# Antibody substitutions against a DUF3168 protein

The target is a DUF3168 domain-containing protein from Lactobacillaceae.

Target sequence: MPDQELFDRLYQLAQQLGYRVYDHLPMESEPVDYPFVVISDVTLVPATYKDSLGGHFTIDLHVWASGDNRYLVAQIINGLSRLGRGLFLTPHFRFQGRPGANQQQILVDQSVPDTVLMHGVLTLTYDLC

Starting antibody Fv, numbered sequentially along each chain: VH: QVQLKESGPGLVAPSQSLSITCTVSGLPSELPLDNWVRQPPGKGLEWLGMIYHTGSPPYNSTLKSRLSISKDNSKSQIFLKMNSLQTIDDARYYCVRMENDYWGFAYWGQGTLVTVSA VL: QAVVTQESALTTSPGETVTLTCRSSTGAVTDQNFPNWVQEKPDHLFTGLIGATDERMPGVPARFSGSLIGDKAALTITGAQTEDEAIYFCALQLDDEWVFGGGTKLTVL

Predicted starting complex, target first:
């Protein structure tokens, strides 16, 4: 399952690089230290060519920081973006990162009462080789 | 201008513990990734471990049972403790700040020499 | 356990281009190993040169460049200078650890 191996390896790399990483958004009742990263879903976008098992695999990394700290979120996104380039190896698959297809966005989140959070989204894209 | 300075005991008796303090000064980092690296006399570099901004350190697996890395963010200090020293642990010990933008060992202290005397 | 291998010594001349390489015992070196290059000069003066394969650290001269060549990480010095005489270490992120190579002594004559 290439999507699971891509997720597992990306999750592991983000942890190895020093980020606090979750596979789900922590509940409001859970004490969390900011910043943290959420990696939860891999999406396969089918290739348009018949003889390819590939397509584009996309994965969203979510960065959460407290307060109006847009610069911190941008720094984390910039660092994490390096996970989306070059040859990416998993136990049974080879992926090629597509950094030119990556997307990023930083938003203000006020869904938690009386709290301002910065929410960054980084979308990494890979081709299965 | 990040500057790192190691302060250690110099001489340690065999089987005793080593404690080294790294003091960081200059521009603060929001996401510091600080490392301990050693160089035995006339030899190459050996990574000992890293401490994340969250304080949760990974270690060199061959030394893990003897290492403890911690920090005090209020004093901008990083600590290395190593137990059960032997003469094979003779080295110059460095603290090294990694920049997460480059994932690079950017800033090195001058190191502190540790000798385990029999 | 993983071993990172470098040339033990290389000799070049001022103005020449020289390439140092860095190989992993675990397989091909990729961007996911975040190859680093570090320079050691006397007395124990360490300076980071390259991180994440090819990212030159601040203040590092443009003659230093990093790349992947085949299965190896590489440091290229384009137009070597006498001050580049030093020991060069590579480091790779391997299996949750950073592993340094043995270092390459570069002589500039």
């Amino acid at each position: 399952m290439p999507d699971q191996e891509l997720f597992d390896r990306l999750y592991q790399l983000a942890q190895q690089l020093g980020y606090r990483v979750y596979d789900h958004l922590p509940m409001e009742s859970e004490p969390v230290d900011y910043p943290f990263v959420v990696i939860s879903d891999v999406t396969l976008v089918p290739a348009t060519y018949k003889d390819s098992l590939g397509g584009h695999f996309t994965i969203d990394l979510h960065v959460w920081a407290s307060g109006d700290n847009r610069y911190l979120v941008a720094q984390i996104i910039n660092g994490l973006s390096r996970l989306g380039r070059g040859l990416f190896l998993t136990p049974h698959f080879r992926f090629q990162g597509r950094p030119g297809a990556n997307q990023q966005q930083i938003l203000v989140d006020q869904s938690v009462p009386d709290t301002v959070l910065m929410h960054g989204v980084l979308t990494l894209t890979y081709d299965l080789c | 201008q990040v500057q790192l300075k190691e302060s250690g005991p110099g001489l340690v008796a065999p089987s005793q513990s080593l404690s080294i303090t790294c003091t960081v000064s200059g521009l603060p980092s929001e996401l510091p990734l600080d490392n301990w690296v050693r160089q035995p006399p006339g030899k190459g570099l050996e990574w000992l471990g890293m401490i994340y901004h969250t304080g949760s350190p990974p270690y060199n697996s061959t030394l893990k049972s003897r290492l403890s890395i911690s920090k005090d963010n209020s004093k901008s200090q990083i600590f290395l403790k190593m137990n059960s020293l032997q003469t094979i642990d003779d080295a110059r010990y460095y603290c090294v700040r990694m920049e997460n933008d480059y994932w690079g060992f950017a800033y090195w202290g001058q190191g502190t020499l540790v000798t385990v005397s029999a | 356990q993983a071993v990172v291998t470098q040339e033990s010594a290389l000799t070049t001349s001022p103005g020449e281009t020289v390439t140092l390489t860095c190989r992993s015992s675990t397989g091909a070196v990729t961007d996911q190993n975040f190859p680093n290059w570090v320079q050691e000069k006397p007395d124990h003066l360490f300076t980071g040169l390259i991180g994440a394969t090819d990212e030159r650290m601040p203040g590092v001269p443009a003659r230093f460049s990093g790349s992947l060549i085949g299965d190896k990480a590489a440091l290229t010095i384009t137009g070597a200078q006498t001050e580049d005489e030093a020991i060069y270490f590579c480091a790779l992120q391997l299996d949750d650890e950073w592993v340094f190579g043995g270092g390459t002594k570069l002589t500039v004559l």

All structures and binding effects described here are computed predictions, not measurements.

## Heavy p.Leu33Trp and light p.Phe34Asp

What do added bulk in CDR-H1 and an acid in CDR-L1 do?

Result: The mutant ranks far lower than the starting design and is dropped. Originally, light Phe34 packs against target Leu17, Arg82 and Leu83, while heavy Leu33 grazes target Leu17. A charge beside those leucines is plausibly costly, as is crowding by tryptophan, but no reliable pose shows the new contacts.

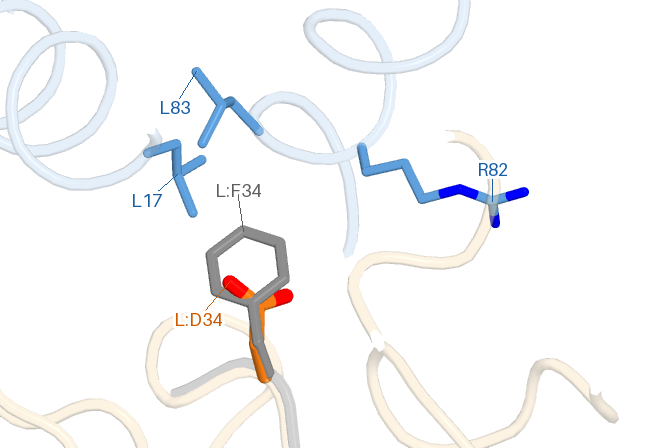
Light p.Phe34Asp overlaid on the earlier pose, with the old side chain gray, the new one orange, and target Leu17, Arg82 and Leu83 blue. The close-ups each come from a single predicted structure, whose polar contacts are dashed; the text follows the consensus of the predictions, so the two can differ.

## Heavy p.Thr54Asp and p.Asp101Arg

How does an acid in CDR-H2 fare alongside a charge reversal in CDR-H3?

Result: This is a much poorer predicted binder, with no dependable pose. Heavy Thr54 had skimmed target Arg20, and the backbone of heavy Asp101 had hydrogen-bonded to target Arg82. The new arginine may repel the latter.

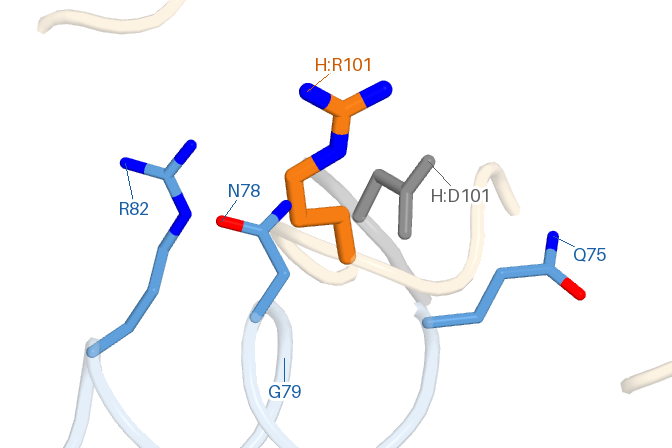
Heavy p.Asp101Arg overlaid on the earlier pose, near target Gln75 and Arg82.

## Light p.Thr30Glu, p.Asp31Asn, p.Gln32Asn and p.Asp54Gln

What happens when acids and amides are redistributed across CDR-L1 and CDR-L2?

Result: The set is predicted to be strongly deleterious, and its placement is uncertain. Light Asp31 and Asp54 both form salt bridges with target Arg85, which neutral amides cannot do. The other substitutions may disturb the packing of light Thr30 on target Leu87 and of light Gln32 on target Leu13 and Phe88.

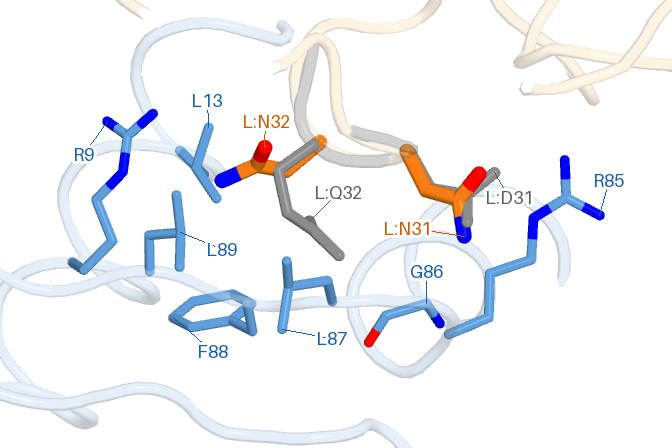
Light p.Gln32Asn and p.Asp31Asn overlaid on the earlier pose, near target Leu13, Arg85 and Phe88.

## Heavy p.Glu30Phe and light p.Thr30Tyr

Does an aromatic ring in each chain's first CDR matter?

Result: The pair is predicted to be neutral and is not kept. Heavy Phe30 rests on target Leu72, which the glutamate only brushed. Light Tyr30 retains target Leu87 and also reaches Leu89, so extra hydrophobic contact need not improve a design.

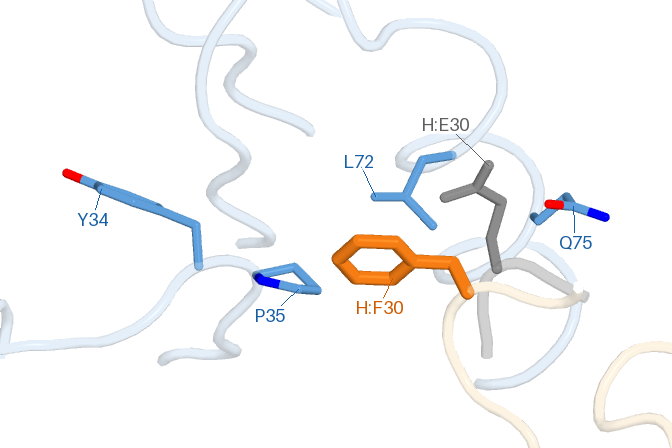
Heavy p.Glu30Phe with target Tyr34, Pro35, Leu72 and Gln75.

## Heavy p.Leu33Ile and p.Thr54Ser, light p.Gln93Glu and p.Asp96Glu

What do closely related side chains do in CDR-H1, CDR-H2 and CDR-L3?

Result: The mutant ranks lower than the starting design. Heavy Ile33 loses a faint contact with target Leu17, while heavy Ser54 still grazes target Arg20 and both light positions stay beside target Gln16. These small differences do not explain the decline.

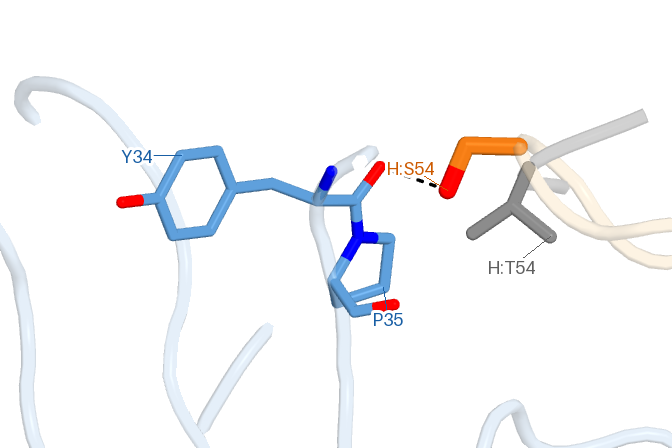
Heavy p.Thr54Ser near target Tyr34 and Pro35, with the old binder overlaid on the new pose.

## Heavy p.Asn100Tyr and light p.Asp31Pro

How do tyrosine in CDR-H3 and proline in CDR-L1 fare?

Result: They make a poorer predicted binder, so the starting design stays. Heavy position 100 loses its hydrogen bond to target Tyr19, and light position 31 its salt bridge to target Arg85. Both replacements make only glancing contact, and new packing of heavy Leu31 on target Pro35 apparently fails to compensate.

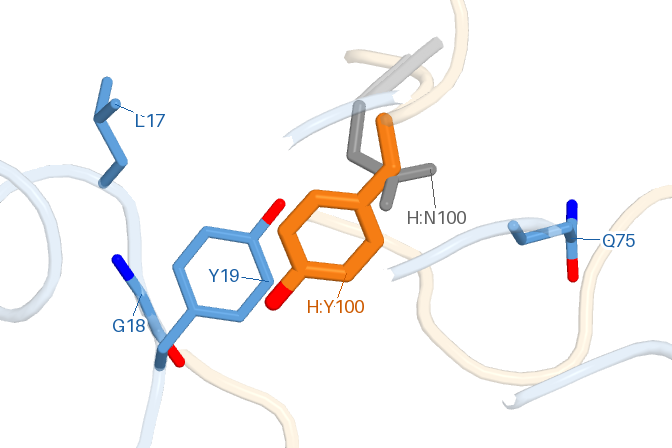
Heavy p.Asn100Tyr with target Leu17, Tyr19 and Gln75.

## Heavy p.Tyr52Arg and p.His53Trp

What follows from placing arginine and tryptophan side by side in CDR-H2?

Result: The mutant ranks higher and becomes the best design so far. Heavy Arg52 keeps tyrosine's hydrogen bond to the target Gln16 backbone and adds one to that of Gln15. Heavy Trp53 packs against target Gly18, which histidine scarcely reached. Arginine's multiple donors and the broad indole may both suit this exposed backbone.

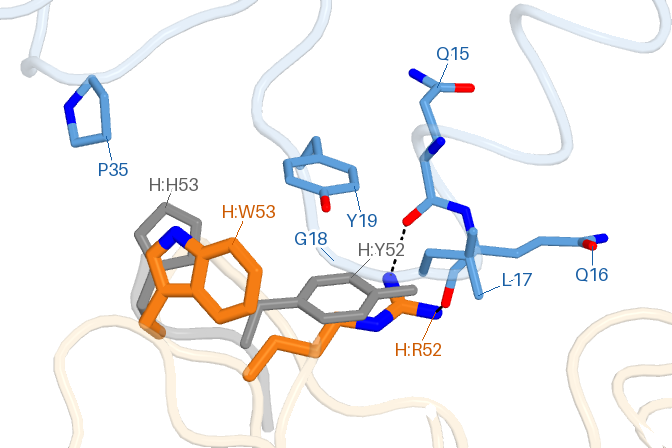
Heavy p.Tyr52Arg and p.His53Trp with target Gln15, Gln16 and Gly18.

## Heavy p.Asn100Tyr and light p.Asp95Ala

How does the CDR-H3 tyrosine behave when paired with alanine in CDR-L3?

Result: This mutant ranks about level with the best design so far and is set aside. Heavy Tyr100 trades the hydrogen bond to target Tyr19 for packing along target Leu72, Gln75 and Ile76, and heavy Asp101 gains a hydrogen bond to that glutamine. Light position 95 still skims target Gln16. The earlier decline may therefore owe more to light Pro31, although the background also differs.

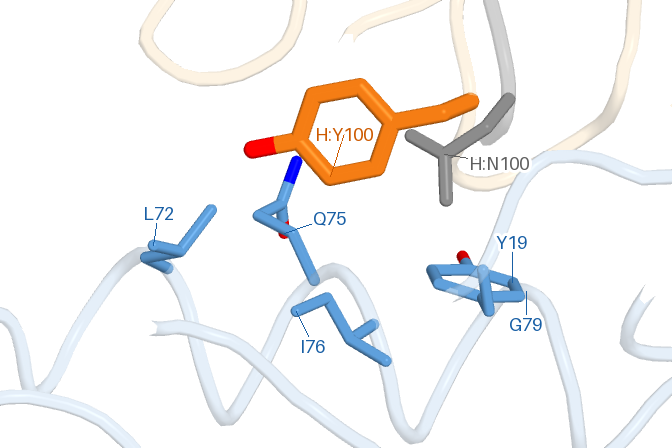
Heavy p.Asn100Tyr with target Tyr19, Leu72, Gln75 and Ile76.

## Heavy p.Asp101Asn and light p.Asp96Asn

What if each chain's third CDR loses a negative charge?

Result: The predicted effect is neutral, and both aspartates stay. Heavy position 101 bonds to target Arg82 through its backbone, and light position 96 packs against target Gln16. Both contacts survive, suggesting that neither needs the charge.

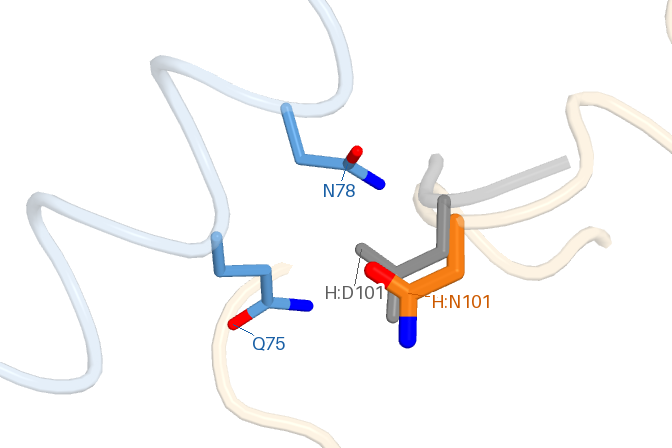
Heavy p.Asp101Asn with target Gln75 and Asn78.

## Light p.Gln32Glu and p.Asp96Leu

What if CDR-L1 gains an acid while CDR-L3 trades one for leucine?

Result: The combination is predicted to be deleterious and is discarded. Light Glu32 keeps glutamine's contacts and adds a salt bridge to target Arg9, while light Leu96 stays against target Gln16. However, light Asp31 switches its bridge from target Arg85 to Arg82, which light Glu55 releases. That rearrangement may outweigh the gain.

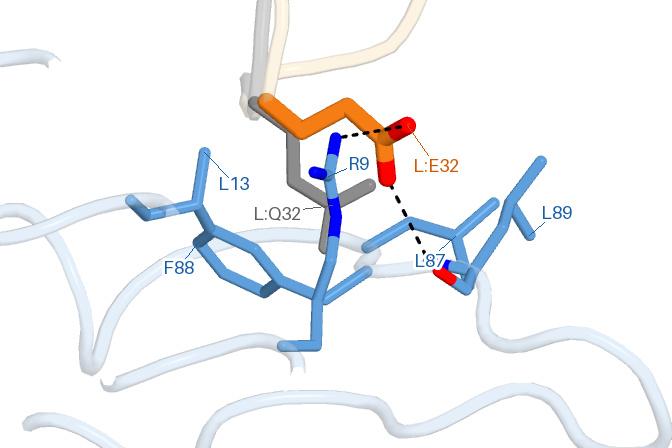
Light p.Gln32Glu with target Arg9, Leu13, Phe88 and Leu89.

## Heavy p.Leu33Gln and p.Trp103Phe

How do an amide in CDR-H1 and a smaller ring in CDR-H3 perform?

Result: This better predicted binder becomes the best design so far. Heavy Gln33 replaces a marginal touch with a hydrogen bond to the target Leu17 backbone. Heavy Phe103 still covers target Leu17, Tyr19 and Gly79, but gives up contact with Arg82 and a hydrogen bond to the Gly79 backbone. Heavy Asn100 and Asp101 gain packing on target Tyr19 and Gln75, respectively. Either substitution could be responsible.

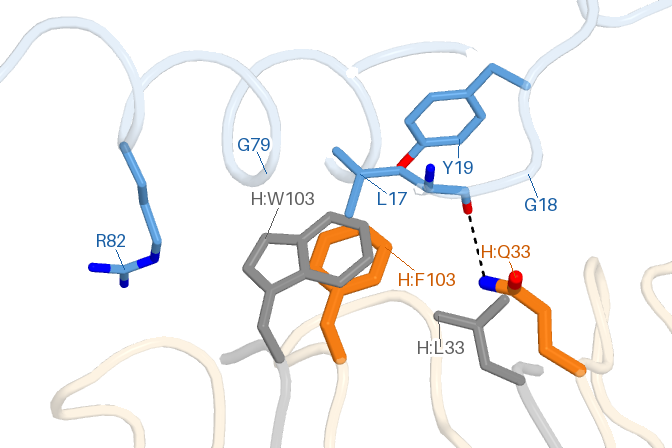
Heavy p.Trp103Phe and p.Leu33Gln with target Leu17, Tyr19, Gly79 and Arg82.

## Heavy p.Arg52Asn and p.Phe103Ala, light p.Phe34Trp and p.Asp95Leu

What happens when side chains shrink in CDR-H2 and CDR-H3 and grow in CDR-L1 and CDR-L3?

Result: The mutant ranks lower and is dropped. Heavy position 52 and light position 95 lose hydrogen bonds to target Gln16, and heavy Ala103 hardly reaches target Leu17. Light Trp34 meets target Leu17 and Leu83 as phenylalanine did. The losses probably outweigh new hydrogen bonds from the heavy Trp53 backbone to target Gly18 and Arg20.

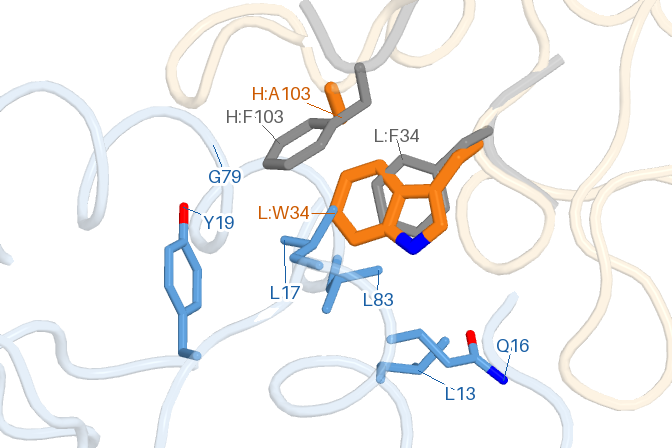
Light p.Phe34Trp and heavy p.Phe103Ala with target Leu17, Tyr19 and Leu83.

## Heavy p.Pro57Lys and light p.Met57Leu

Does changing position 57 in each chain's second CDR matter?

Result: The ranking is essentially unchanged, and neither substitution is kept. Neither position makes lasting target contact before or after, which fits the outcome, although heavy Phe103 loses its packing on target Gly79.

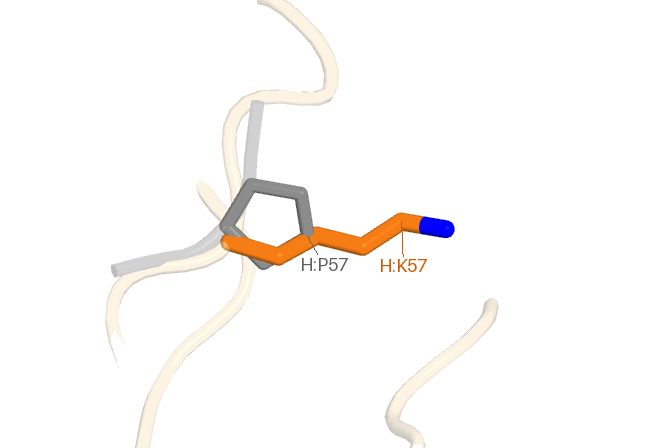
Heavy p.Pro57Lys, with no target residue close enough to draw.

## Heavy p.Glu30Pro, p.Thr54Glu, p.Met98Ile and p.Asn100Leu

What comes of altering all three heavy CDRs together?

Result: The set is predicted to be beneficial and is carried forward. In CDR-H2, heavy Glu54 turns simple packing on target Arg20 into a salt bridge. In CDR-H3, heavy Leu100 gives up a hydrogen bond to target Tyr19 and lies against both it and target Gln75. Heavy Pro30 remains peripheral, and heavy Ile98 still has no stable contact. Light Phe34 gains target Leu13, while heavy Leu31, Arg52 and Phe103 each lose some packing. The bridge and the leucine are plausible contributors, but neither is tested alone.

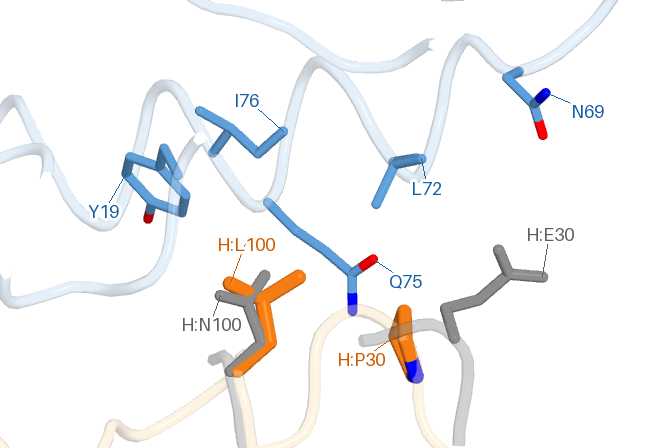
Heavy p.Asn100Leu and p.Glu30Pro with target Tyr19, Leu72 and Gln75.

## The accumulated substitutions

The best design overall ranks far higher than the start and has a confidently predicted interface. It carries heavy p.Glu30Pro, p.Leu33Gln, p.Tyr52Arg, p.His53Trp, p.Thr54Glu, p.Met98Ile, p.Asn100Leu and p.Trp103Phe, with the light chain unchanged.

Final sequence: VH: QVQLKESGPGLVAPSQSLSITCTVSGLPSPLPQDNWVRQPPGKGLEWLGMIRWEGSPPYNSTLKSRLSISKDNSKSQIFLKMNSLQTIDDARYYCVRIELDYFGFAYWGQGTLVTVSA VL: QAVVTQESALTTSPGETVTLTCRSSTGAVTDQNFPNWVQEKPDHLFTGLIGATDERMPGVPARFSGSLIGDKAALTITGAQTEDEAIYFCALQLDDEWVFGGGTKLTVL

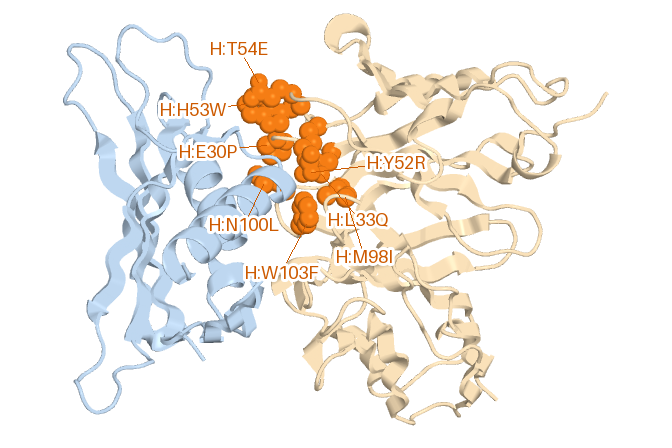
The final complex, with the target pale blue, the binder pale orange and the substituted side chains as orange spheres.

## What this target wants

On the heavy chain, the predictions favor hydrogen-bond donors, Gln33 and Arg52, facing the target backbone around Gln16 and Leu17. They also favor heavy Trp53 and an acidic Glu54 beside target Arg20, hydrophobic heavy Leu100 against target Tyr19, and an aromatic ring at heavy position 103 against target Leu17.

On the light chain, they favor keeping the acids: Asp31 and Asp54 for target Arg85, and Glu55 for target Arg82. Light Gln32 and Phe34 together cover the hydrophobic surface of target Leu13, Leu17, Leu83 and Phe88.

The predictions disfavor combinations that disrupt those salt bridges, put an acid at light position 34, put arginine at heavy position 101 or strip the ring from heavy position 103. Because every mutant combines substitutions, each single-position preference remains an inference.